# Fitting a minibinder to a Paenibacillus AhpC/TSA-domain protein

A lone tryptophan, set in a strand near a tyrosine and a valine, marks this binding site. The target is an alkyl hydroperoxide reductase subunit C/thiol-specific antioxidant domain-containing protein from Paenibacillus, possibly just one domain of it. Every structure and binding outcome here is computed, and nothing is measured.

Target sequence: MNLPFKKMNYRPSVLQVGELLPNVLIHEKTTYLYDFIKDEYLMILLLSVSCRSCESALESLVEFSKEHTDANVLILIDAPEREKELLETIFKSYQICSFSSEAMKEQLNTGTIPWLYSIDKEGFIIKSYVCGLDYYNLAIPPYFDYS

Starting binder: GETETFKNEDYELTITSDRDGDVVSLNVRIRSKNFIITITADAKDGFFEKYKVNVELLDPGASAAIKKEIEKEASEVFQELSILIAALMEELSQ

This is the structural model for those sequences.
């Protein structure tokens, strides 16, 4: 694929396909990011309540979740405990963990929110894009089929 | 706002950017013979205030197999556009 902007000089502010997503500590001293991998993948959303478009990302995730209750999804969210608990009642099939936006930038090299990573069983990024409305099905197996 | 166009034999990319105080706005449009992708985004301090994506397929009569290949190409282009937009937002916010 010969994209006209590949020759542009720009500095990525997020991790890209083929890079290793760091296996960072999530919570409780012993829970690490890769501990959430199952069924050969993990879809990870990076969100914050300070991010207005994250509300739209969550609304579209509700619609996705109705058809994909068995998808392996981890939501990392910078939010007060009350908002996190509300999301847990909405997304009963998905894992939701507190993670500060500062840690997203420092530990996951992700300076832009909302963001989505999909990783394989070894932690290599296979999808990396701004999460929202119509594109969550691209981040789950089969990652190249959707409808 | 500023508009830049990048073109090769397969794609035409148009980037329109604007800055109003602390808010950076981008409209990014890429056209091929098979699809148009338009992304409109506003950001402040690394957080998207607004992010919208539109994908228009340009060959409604394509077979199911051809349509699947077009959608695969569009998804790959969307992924690369997302990374470009994140980088541009970071640069323009400085």
């Amino acid at each position: 694929m010969n994209l006209p902007f590949k020759k542009m000089n720009y500095r990525p502010s997020v991790l890209q396909v083929g890079e290793l997503l760091p296996n960072v500590l999530i919570h409780e001293k012993t829970t690490y990011l890769y501990d959430f991998i199952k069924d050969e993948y993990l879809m990870i959303l990076l969100l914050s309540v300070s991010c207005r478009s994250c509300e739209s990302a969550l609304e579209s995730l509700v619609e996705f979740s109705k058809e994909h209750t068995d998808a392996n999804v981890l939501i990392l969210i910078d939010a007060p405990e009350r908002e996190k608990e509300l999301l847990e009642t909405i997304f009963k099939s998905y894992q939701i963990c507190s993670f500060s936006s500062e840690a997203m930038k420092e530990q996951l090299n992700t300076g832009t929110i909302p963001w989505l990573y999909s990783i394989d069983k070894e932690g290599f990024i296979i999808k990396s894009y701004v999460c929202g409305l119509d594109y969550y099905n691209l981040a789950i197996p089969p990652y190249f089929d959707y409808s | 706002g500023e508009t830049e166009t990048f073109k090769n034999e397969d794609y035409e990319l148009t980037i329109t950017s604007d800055r109003d105080g602390d808010v950076v706005s981008l409209n990014v449009r890429i056209r091929s013979k098979n699809f148009i992708i338009t992304i409109t985004a506003d950001a402040k301090d690394g957080f998207f205030e607004k992010y919208k994506v539109n994908v228009e397929l340009l060959d409604p009569g394509a077979s199911a197999a051809i349509k699947k290949e077009i959608e695969k190409e569009a998804s790959e282009v969307f992924q690369e556009l997302s990374i470009l937009i994140a980088a541009l937002m970071e640069e323009l916010s400085q």

The 94-residue binder meets the target mainly through its fifth strand and its helix. Each variant is built on, and compared with, the incumbent, meaning the best design so far. All mutations are in the binder.

## The helix and the fifth strand

I'm worried that p.Lys50Ile/p.Gln79Asn/p.Ser82Arg might wreck binding. Should I be?

Result: Yes, binding is predicted to worsen greatly, and the incumbent stays. The variant has no reliable placement on the target. In the incumbent's helix, Gln79 hydrogen-bonds to the backbone of target Ser128 and Ser82 rests against target Trp115 and Tyr129, while Lys50, in the fifth strand, only grazes the target. Asparagine may fall short, or arginine may crowd the aromatic rings, but the effects cannot be separated.

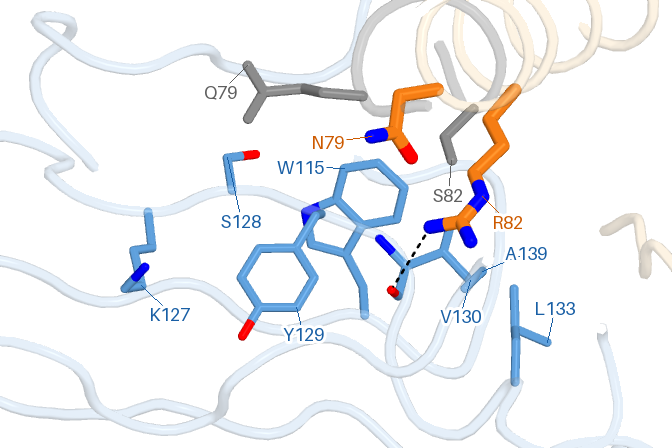
The p.Ser82Arg and p.Gln79Asn mutations near target Trp115, Ser128 and Tyr129, with old side chains gray, new ones orange and target residues blue. Each close-up shows one of several predicted models, with close polar atoms joined by dashes; the discussion ignores those that don't recur across predictions.

True or false: p.Lys68His is predicted to bind less tightly than the incumbent.

Result: False; predicted binding is roughly equal, and the mutation is not kept. Neither lysine nor histidine at this helix position touches the target consistently, which probably explains the indifference.

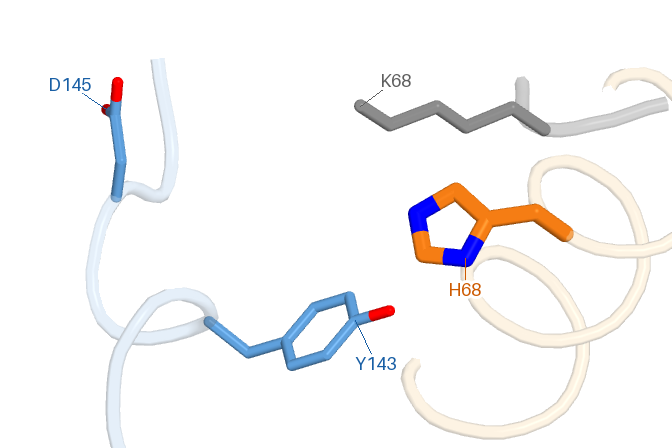
The p.Lys68His mutation with target Tyr143 and Asp145.

Would the binder bind better or worse after p.Phe47Gly/p.Glu71Gln/p.Leu84Trp?

Result: Far worse, by prediction, with no trustworthy bound arrangement. Binder Phe47, in the fifth strand, ordinarily lies against target Ser50, Cys51, Ser101 and Ile113, and glycine removes that ring entirely. In the helix, Leu84 nestles against target Phe5, Met8 and Tyr10, where tryptophan may be too bulky, while Glu71 has no lasting contact. No single mutation can be blamed.

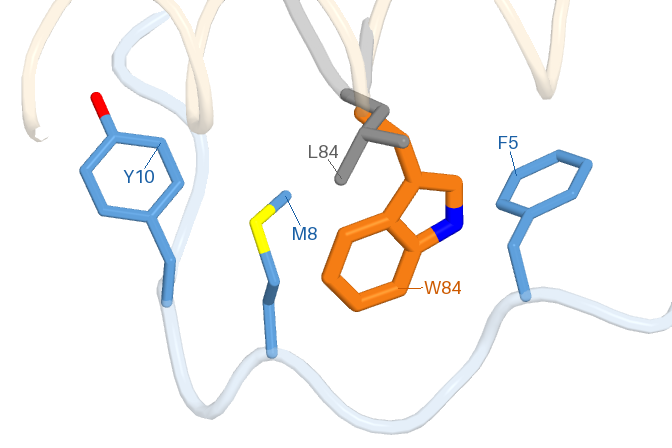
The p.Leu84Trp mutation beside target Phe5, Met8 and Tyr10.

Is binding better after p.Phe47Trp/p.Lys68Asn/p.Lys72Arg, or not?

Result: It is not; it is predicted to be worse. Binder Trp47 still reaches target Ser101 and Ile113 but loses Ser50 and Cys51. Its neighbours Gly46 and Phe48 lose backbone-to-backbone hydrogen bonds with target Ile113 and Ser53 respectively, although binder Ser82 gains a bond to the backbone of target Val130. Helix positions 68 and 72 make no regular contact before or after, so the larger ring is the likeliest cause, though it is not tested alone.

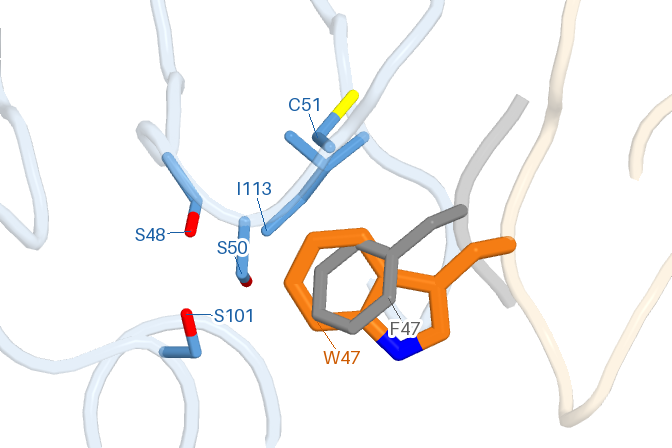
The p.Phe47Trp mutation among target Ser50, Cys51, Ser101 and Ile113.

## The helix opposite the target's tryptophan

How does p.Ser82Met stack up against the incumbent?

Result: Far behind it in predicted binding. The small binder serine fits against target Trp115 and Tyr129, whereas with methionine no dependable complex emerges. A greasy side chain often suits aromatic neighbours, so the likely problem is lack of room.

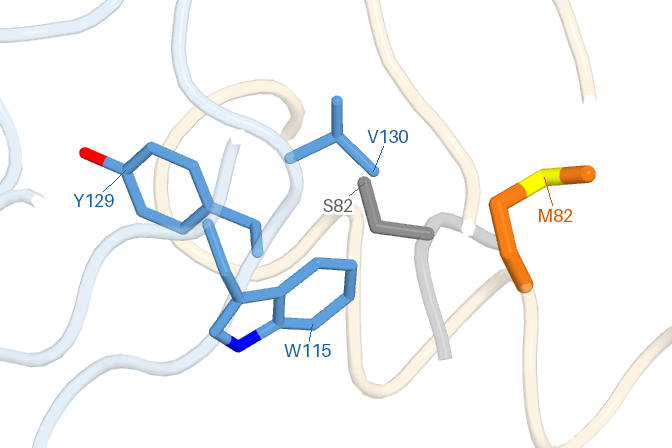
The p.Ser82Met variant laid onto the incumbent's pose, near target Trp115, Tyr129 and Val130.

Would p.Ser82Glu likely compromise the binder's hold on the target?

Result: Yes, the modelled hold is badly compromised. Again the serine's fit against target Trp115 and Tyr129 gives way to an uncertain placement. Burying a charge may add a penalty, but glutamate and methionine share extra length, which makes size the simpler explanation.

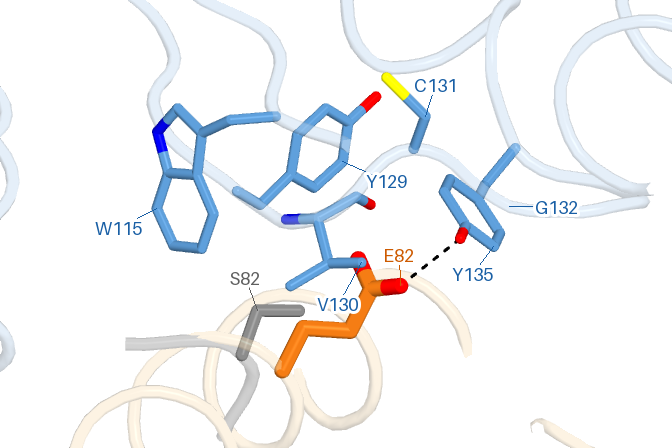
The p.Ser82Glu mutation near target Trp115, Tyr129 and Val130.

## The strand beside the target's Arg52, and the helix face

Should I worry that p.Glu49Gln might wreck binding?

Result: No, it is predicted to enhance binding greatly, and this variant becomes the incumbent. Binder Glu49, in the fifth strand, forms a salt bridge with target Arg52. Glutamine gives that up, yet still lies against the arginine and hydrogen-bonds to the backbone of target Ser50 and Arg52. An amide can donate hydrogen bonds where a carboxylate cannot, which may seat the strand better.

Other contacts change too. Binder Phe48 gains a backbone pairing with target Arg52, Ser82 bonds to the backbone of target Val130, and Ile83 reaches target Pro12. Binder Ala86 loses its bond to target Ser13.

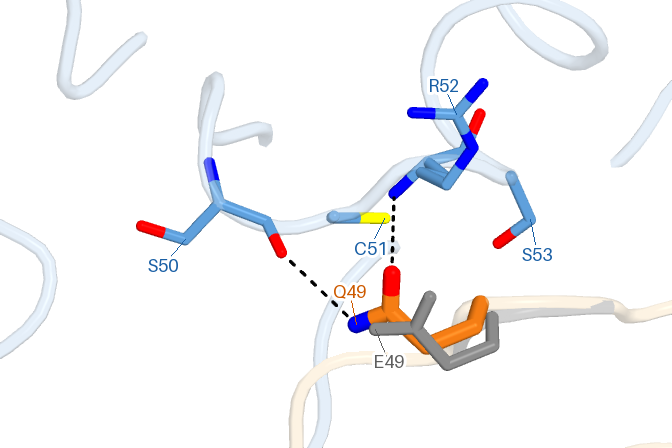
The p.Glu49Gln mutation beside target Ser50, Cys51, Arg52 and Ser53.

True or false: p.Val77Trp/p.Ile83Gln is expected to bind less tightly than the incumbent.

Result: True, far less tightly, and the prediction offers no credible docking. In the incumbent's helix, Val77 touches target Met1 and Leu3, and Ile83 sits against target Pro12, Gln16 and Trp115. One mutation adds considerable bulk and the other makes a hydrophobic contact polar; either could contribute.

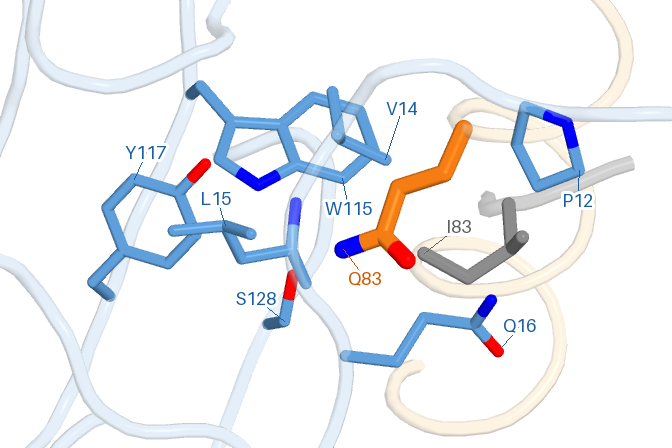
The p.Ile83Gln mutation, with the variant laid onto the incumbent's pose, near target Pro12, Gln16 and Trp115.

Would the binder bind better or worse after p.Ser82Arg alone?

Result: Much worse, according to the prediction. Binder Ser82 now lies against target Tyr129 and Val130 and bonds to the latter's backbone, while arginine leaves the complex ill-defined. Neutral, negative and positive replacements have all fared poorly here, and all are longer than serine, which points to a tight space.

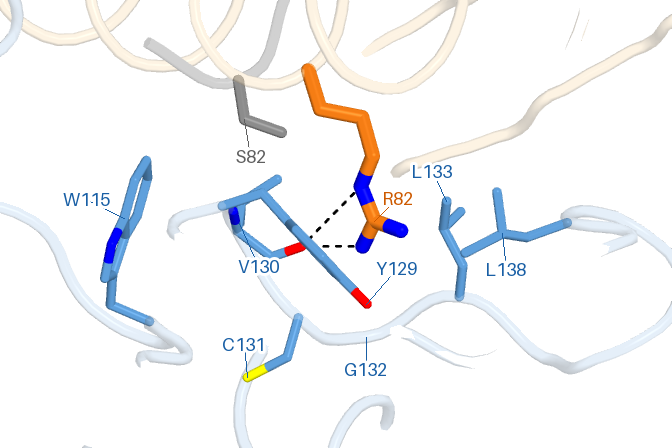
The p.Ser82Arg mutation near target Trp115, Tyr129 and Val130.

Is binding better after p.Tyr51Phe/p.Val77Glu, or not?

Result: Better, yes, in the prediction, and both mutations are carried forward. In the fifth strand, binder Phe51 meets target Val130 just as tyrosine does, so the hydroxyl appears dispensable. In the helix, Glu77 keeps target Met1 but loses Leu3. Binder Leu81, Ile83 and Ala86 gain contacts with target Leu3, Phe5 and Val14 respectively, while the binder's first two strands lose some contacts with the target's N-terminus. This reshuffling does not reveal which mutation helps.

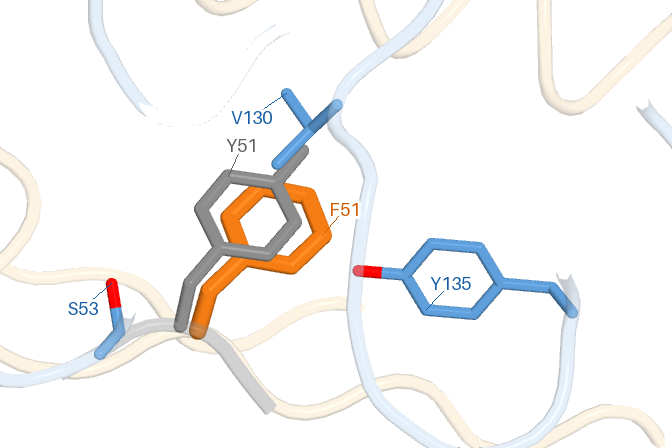
The p.Tyr51Phe mutation near target Ser53, Val130 and Tyr135.

## The binder's tail and the target's N-terminal stretch

How does p.Gln94Leu compare with the incumbent?

Result: It falls behind in predicted binding. This is the binder's C-terminal residue, and neither side chain stays in touch with the target, so the contacts do not explain the drop.

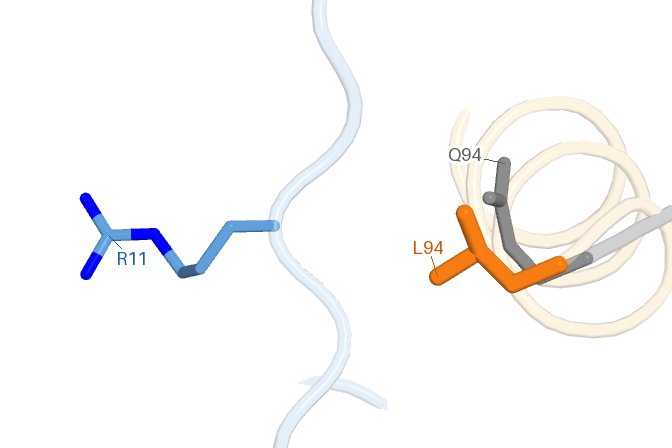
The p.Gln94Leu mutation with target Arg11.

Would p.Ser32Pro/p.Leu84Trp likely compromise the binder's hold?

Result: Yes, the computed hold is severely weakened, and the binder docks differently. Binder Leu84 contacts target Leu3, Phe5, Met8 and Tyr10, but tryptophan retains only Phe5. In a binder loop, Ser32 merely brushes target Met1, and proline has no persistent contact. The large ring may fit poorly, or proline may reshape the loop.

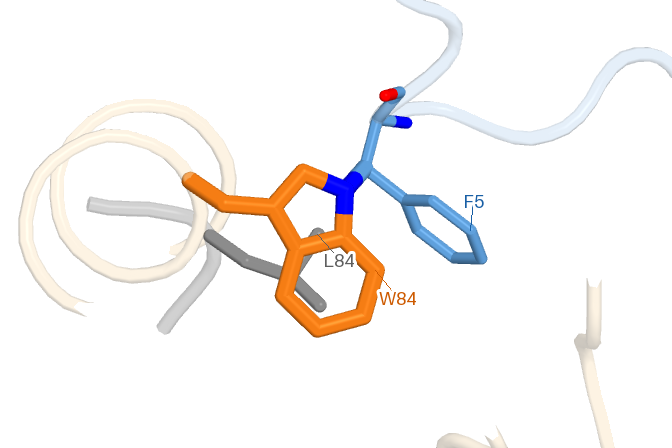
The p.Leu84Trp mutation beside target Phe5, with the old binder laid onto the new pose.

I'm worried about what p.Tyr11Trp/p.Gln49Asp might do to binding. Should I be?

Result: Yes, a large loss is predicted, with no well-defined complex. Binder Tyr11, in the second strand, touches target Met1 and bonds to the backbone of target Asn2, and tryptophan lacks its hydroxyl. Aspartate is shorter than binder Gln49 and cannot donate hydrogen bonds to the target backbone at Ser50 and Arg52. That fits the earlier preference for an amide, though either mutation could be responsible.

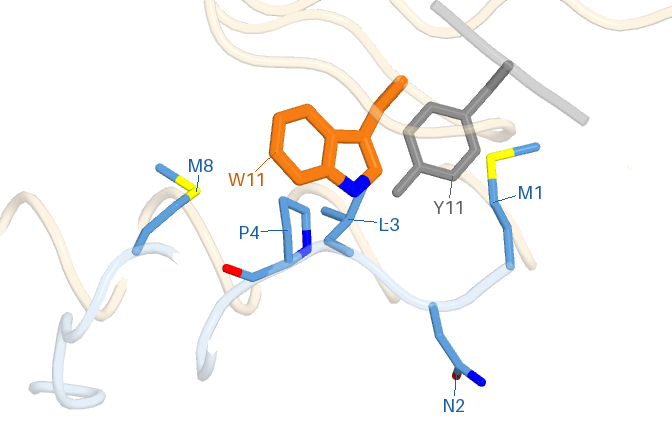
The p.Tyr11Trp mutation, with the variant laid onto the incumbent's pose, near target Met1, Asn2 and Pro4.

## Hydrophobic contacts along the strand and helix

True or false: p.Phe48Leu/p.Leu84Ile is predicted to bind less tightly than the incumbent.

Result: True, its predicted binding is weaker. Binder Leu48 preserves the fifth strand's backbone bonds and its contacts with target Thr112, Ile113 and Pro114, but no longer reaches Val130. Binder Ile84 keeps target Phe5 while losing Leu3, Met8 and Tyr10. The binder's first two strands regain some contacts with the target's N-terminus, evidently too little to compensate. Both replacements are hydrophobic, so reach and shape probably matter.

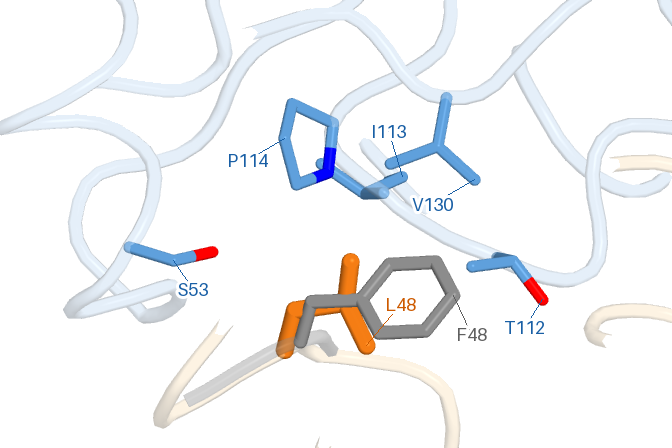
The p.Phe48Leu mutation near target Thr112, Ile113, Pro114 and Val130.

Would the binder bind better or worse after p.Gln49Glu/p.Leu84Glu?

Result: Far worse, the prediction says, and its position on the target becomes uncertain. Reverting binder position 49 removes the amide that bonds to the target backbone and undoes an earlier large gain. Glutamate at binder position 84 also brings a charge toward target Leu3, Phe5 and Met8. Both plausibly hurt.

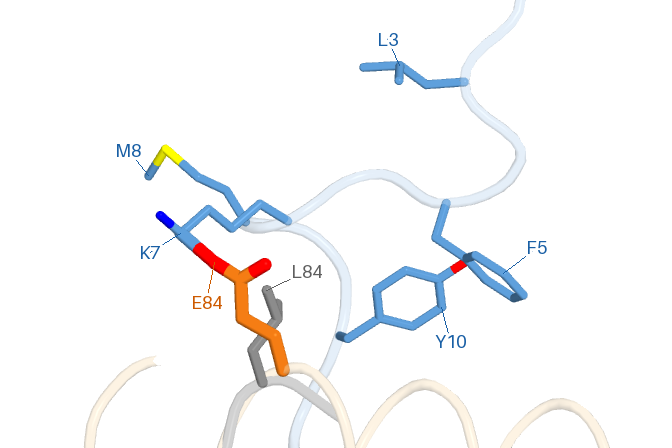
The p.Leu84Glu mutation near target Leu3, Phe5, Met8 and Tyr10.

Is binding better after p.Ile83Gln alone, or not?

Result: No, predicted binding is worse. Binder Ile83 fits among target Phe5, Pro12, Val14, Gln16 and Trp115. Glutamine trades this packing for hydrogen bonds with target Ser128, including its backbone. Elsewhere, binder Phe48 stops packing against target Ile113, while Tyr11 and Phe51 pick up target Pro4 and Leu133. The new polar bonds apparently do not repay the lost hydrophobic fit.

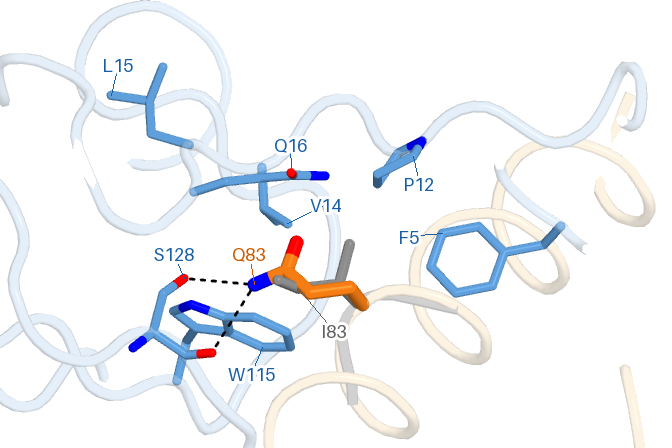
The p.Ile83Gln mutation near target Pro12, Val14, Trp115 and Ser128.

How does p.Ile30Leu/p.Ala74Glu/p.Phe78Tyr stack up against the incumbent?

Result: Ahead of it in predicted binding, and all three mutations enter the new incumbent. In the helix, Tyr78 keeps phenylalanine's contacts with target Tyr129 and Tyr135, adds Leu133, and hydrogen-bonds to the backbone of Val130. Binder Glu74 bonds to target Tyr135, where alanine has no regular contact. In the third strand, Leu30 gives up isoleucine's faint touch on target Met1 and Leu3. Some helix contacts with target Leu3, Phe5 and Tyr10 also disappear. The added hydrogen bonds are a plausible source of the gain, but no mutation is isolated.

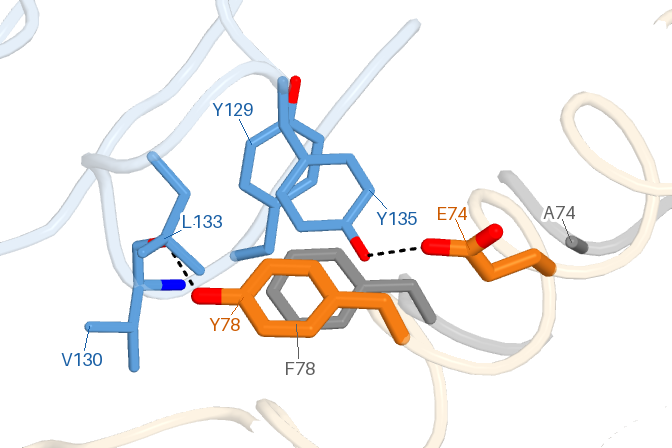
The p.Phe78Tyr and p.Ala74Glu mutations near target Tyr129, Val130, Leu133 and Tyr135.

Would p.Phe47Ile likely compromise the binder's hold?

Result: Yes, the hold is predicted to suffer greatly, and the incumbent stays. Binder Phe47 lies against target Ser48, Ser50, Cys51, Ser101 and Ile113, whereas isoleucine keeps no stable contact. The binder shifts, and Gly46 and Phe48 lose their backbone pairings with target Ile113 and Arg52, while the helix finds new contacts with target Leu15, Val17 and Lys127. Together with the glycine and tryptophan variants, this suggests that a flat ring of phenylalanine's size anchors the strand.

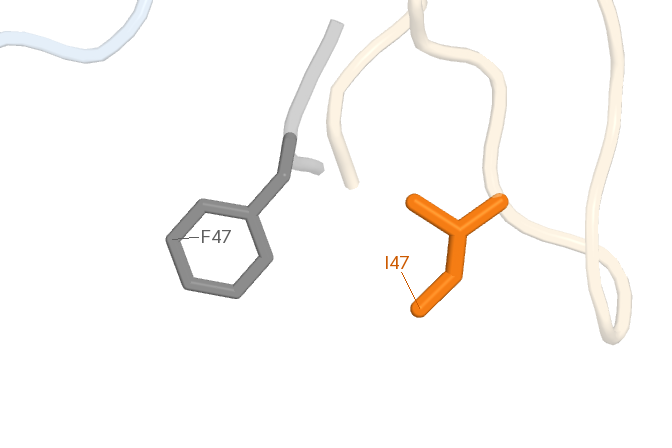
The p.Phe47Ile mutation, with the old binder laid onto the new pose and no target residue close enough to be drawn.

## The interface as a whole

The best design overall carries p.Ile30Leu/p.Glu49Gln/p.Tyr51Phe/p.Ala74Glu/p.Val77Glu/p.Phe78Tyr. It is predicted to bind far better than the starting design, and its interface is modelled with confidence.

Final binder: GETETFKNEDYELTITSDRDGDVVSLNVRLRSKNFIITITADAKDGFFQKFKVNVELLDPGASAAIKKEIEKEESEEYQELSILIAALMEELSQ

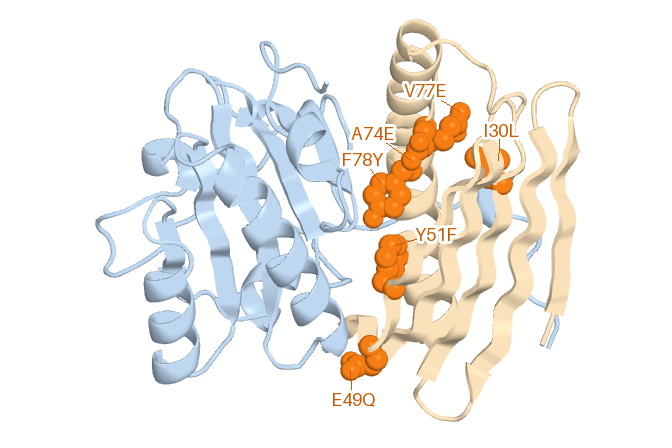
The whole final complex, with the target pale blue, the binder pale orange and the side chains that differ from the start as orange spheres.

What does this target want from a binder?

Along the binder's fifth strand, the predictions favor backbone pairing with target Arg52, Ser53 and Ile113, supported by phenylalanine at position 47 and a neutral glutamine at 49. Phenylalanine at 48, reaching target Val130, also looks worth keeping, though it is only changed alongside another mutation.

Along the binder's helix, they favor a small serine at 82 and a hydrophobic isoleucine at 83, both against target Trp115. With less certainty, because the evidence comes from combined mutations, they favor leucine at 84 against target Met8, and tyrosine at 78 with glutamate at 74, bonding to the target's Val130 backbone and Tyr135 respectively.

The predictions argue against long side chains at binder position 82, losing or enlarging the ring at 47, and an acid at 49, even one that forms a salt bridge. They also discourage trading the hydrophobic packing at 83 for hydrogen bonds.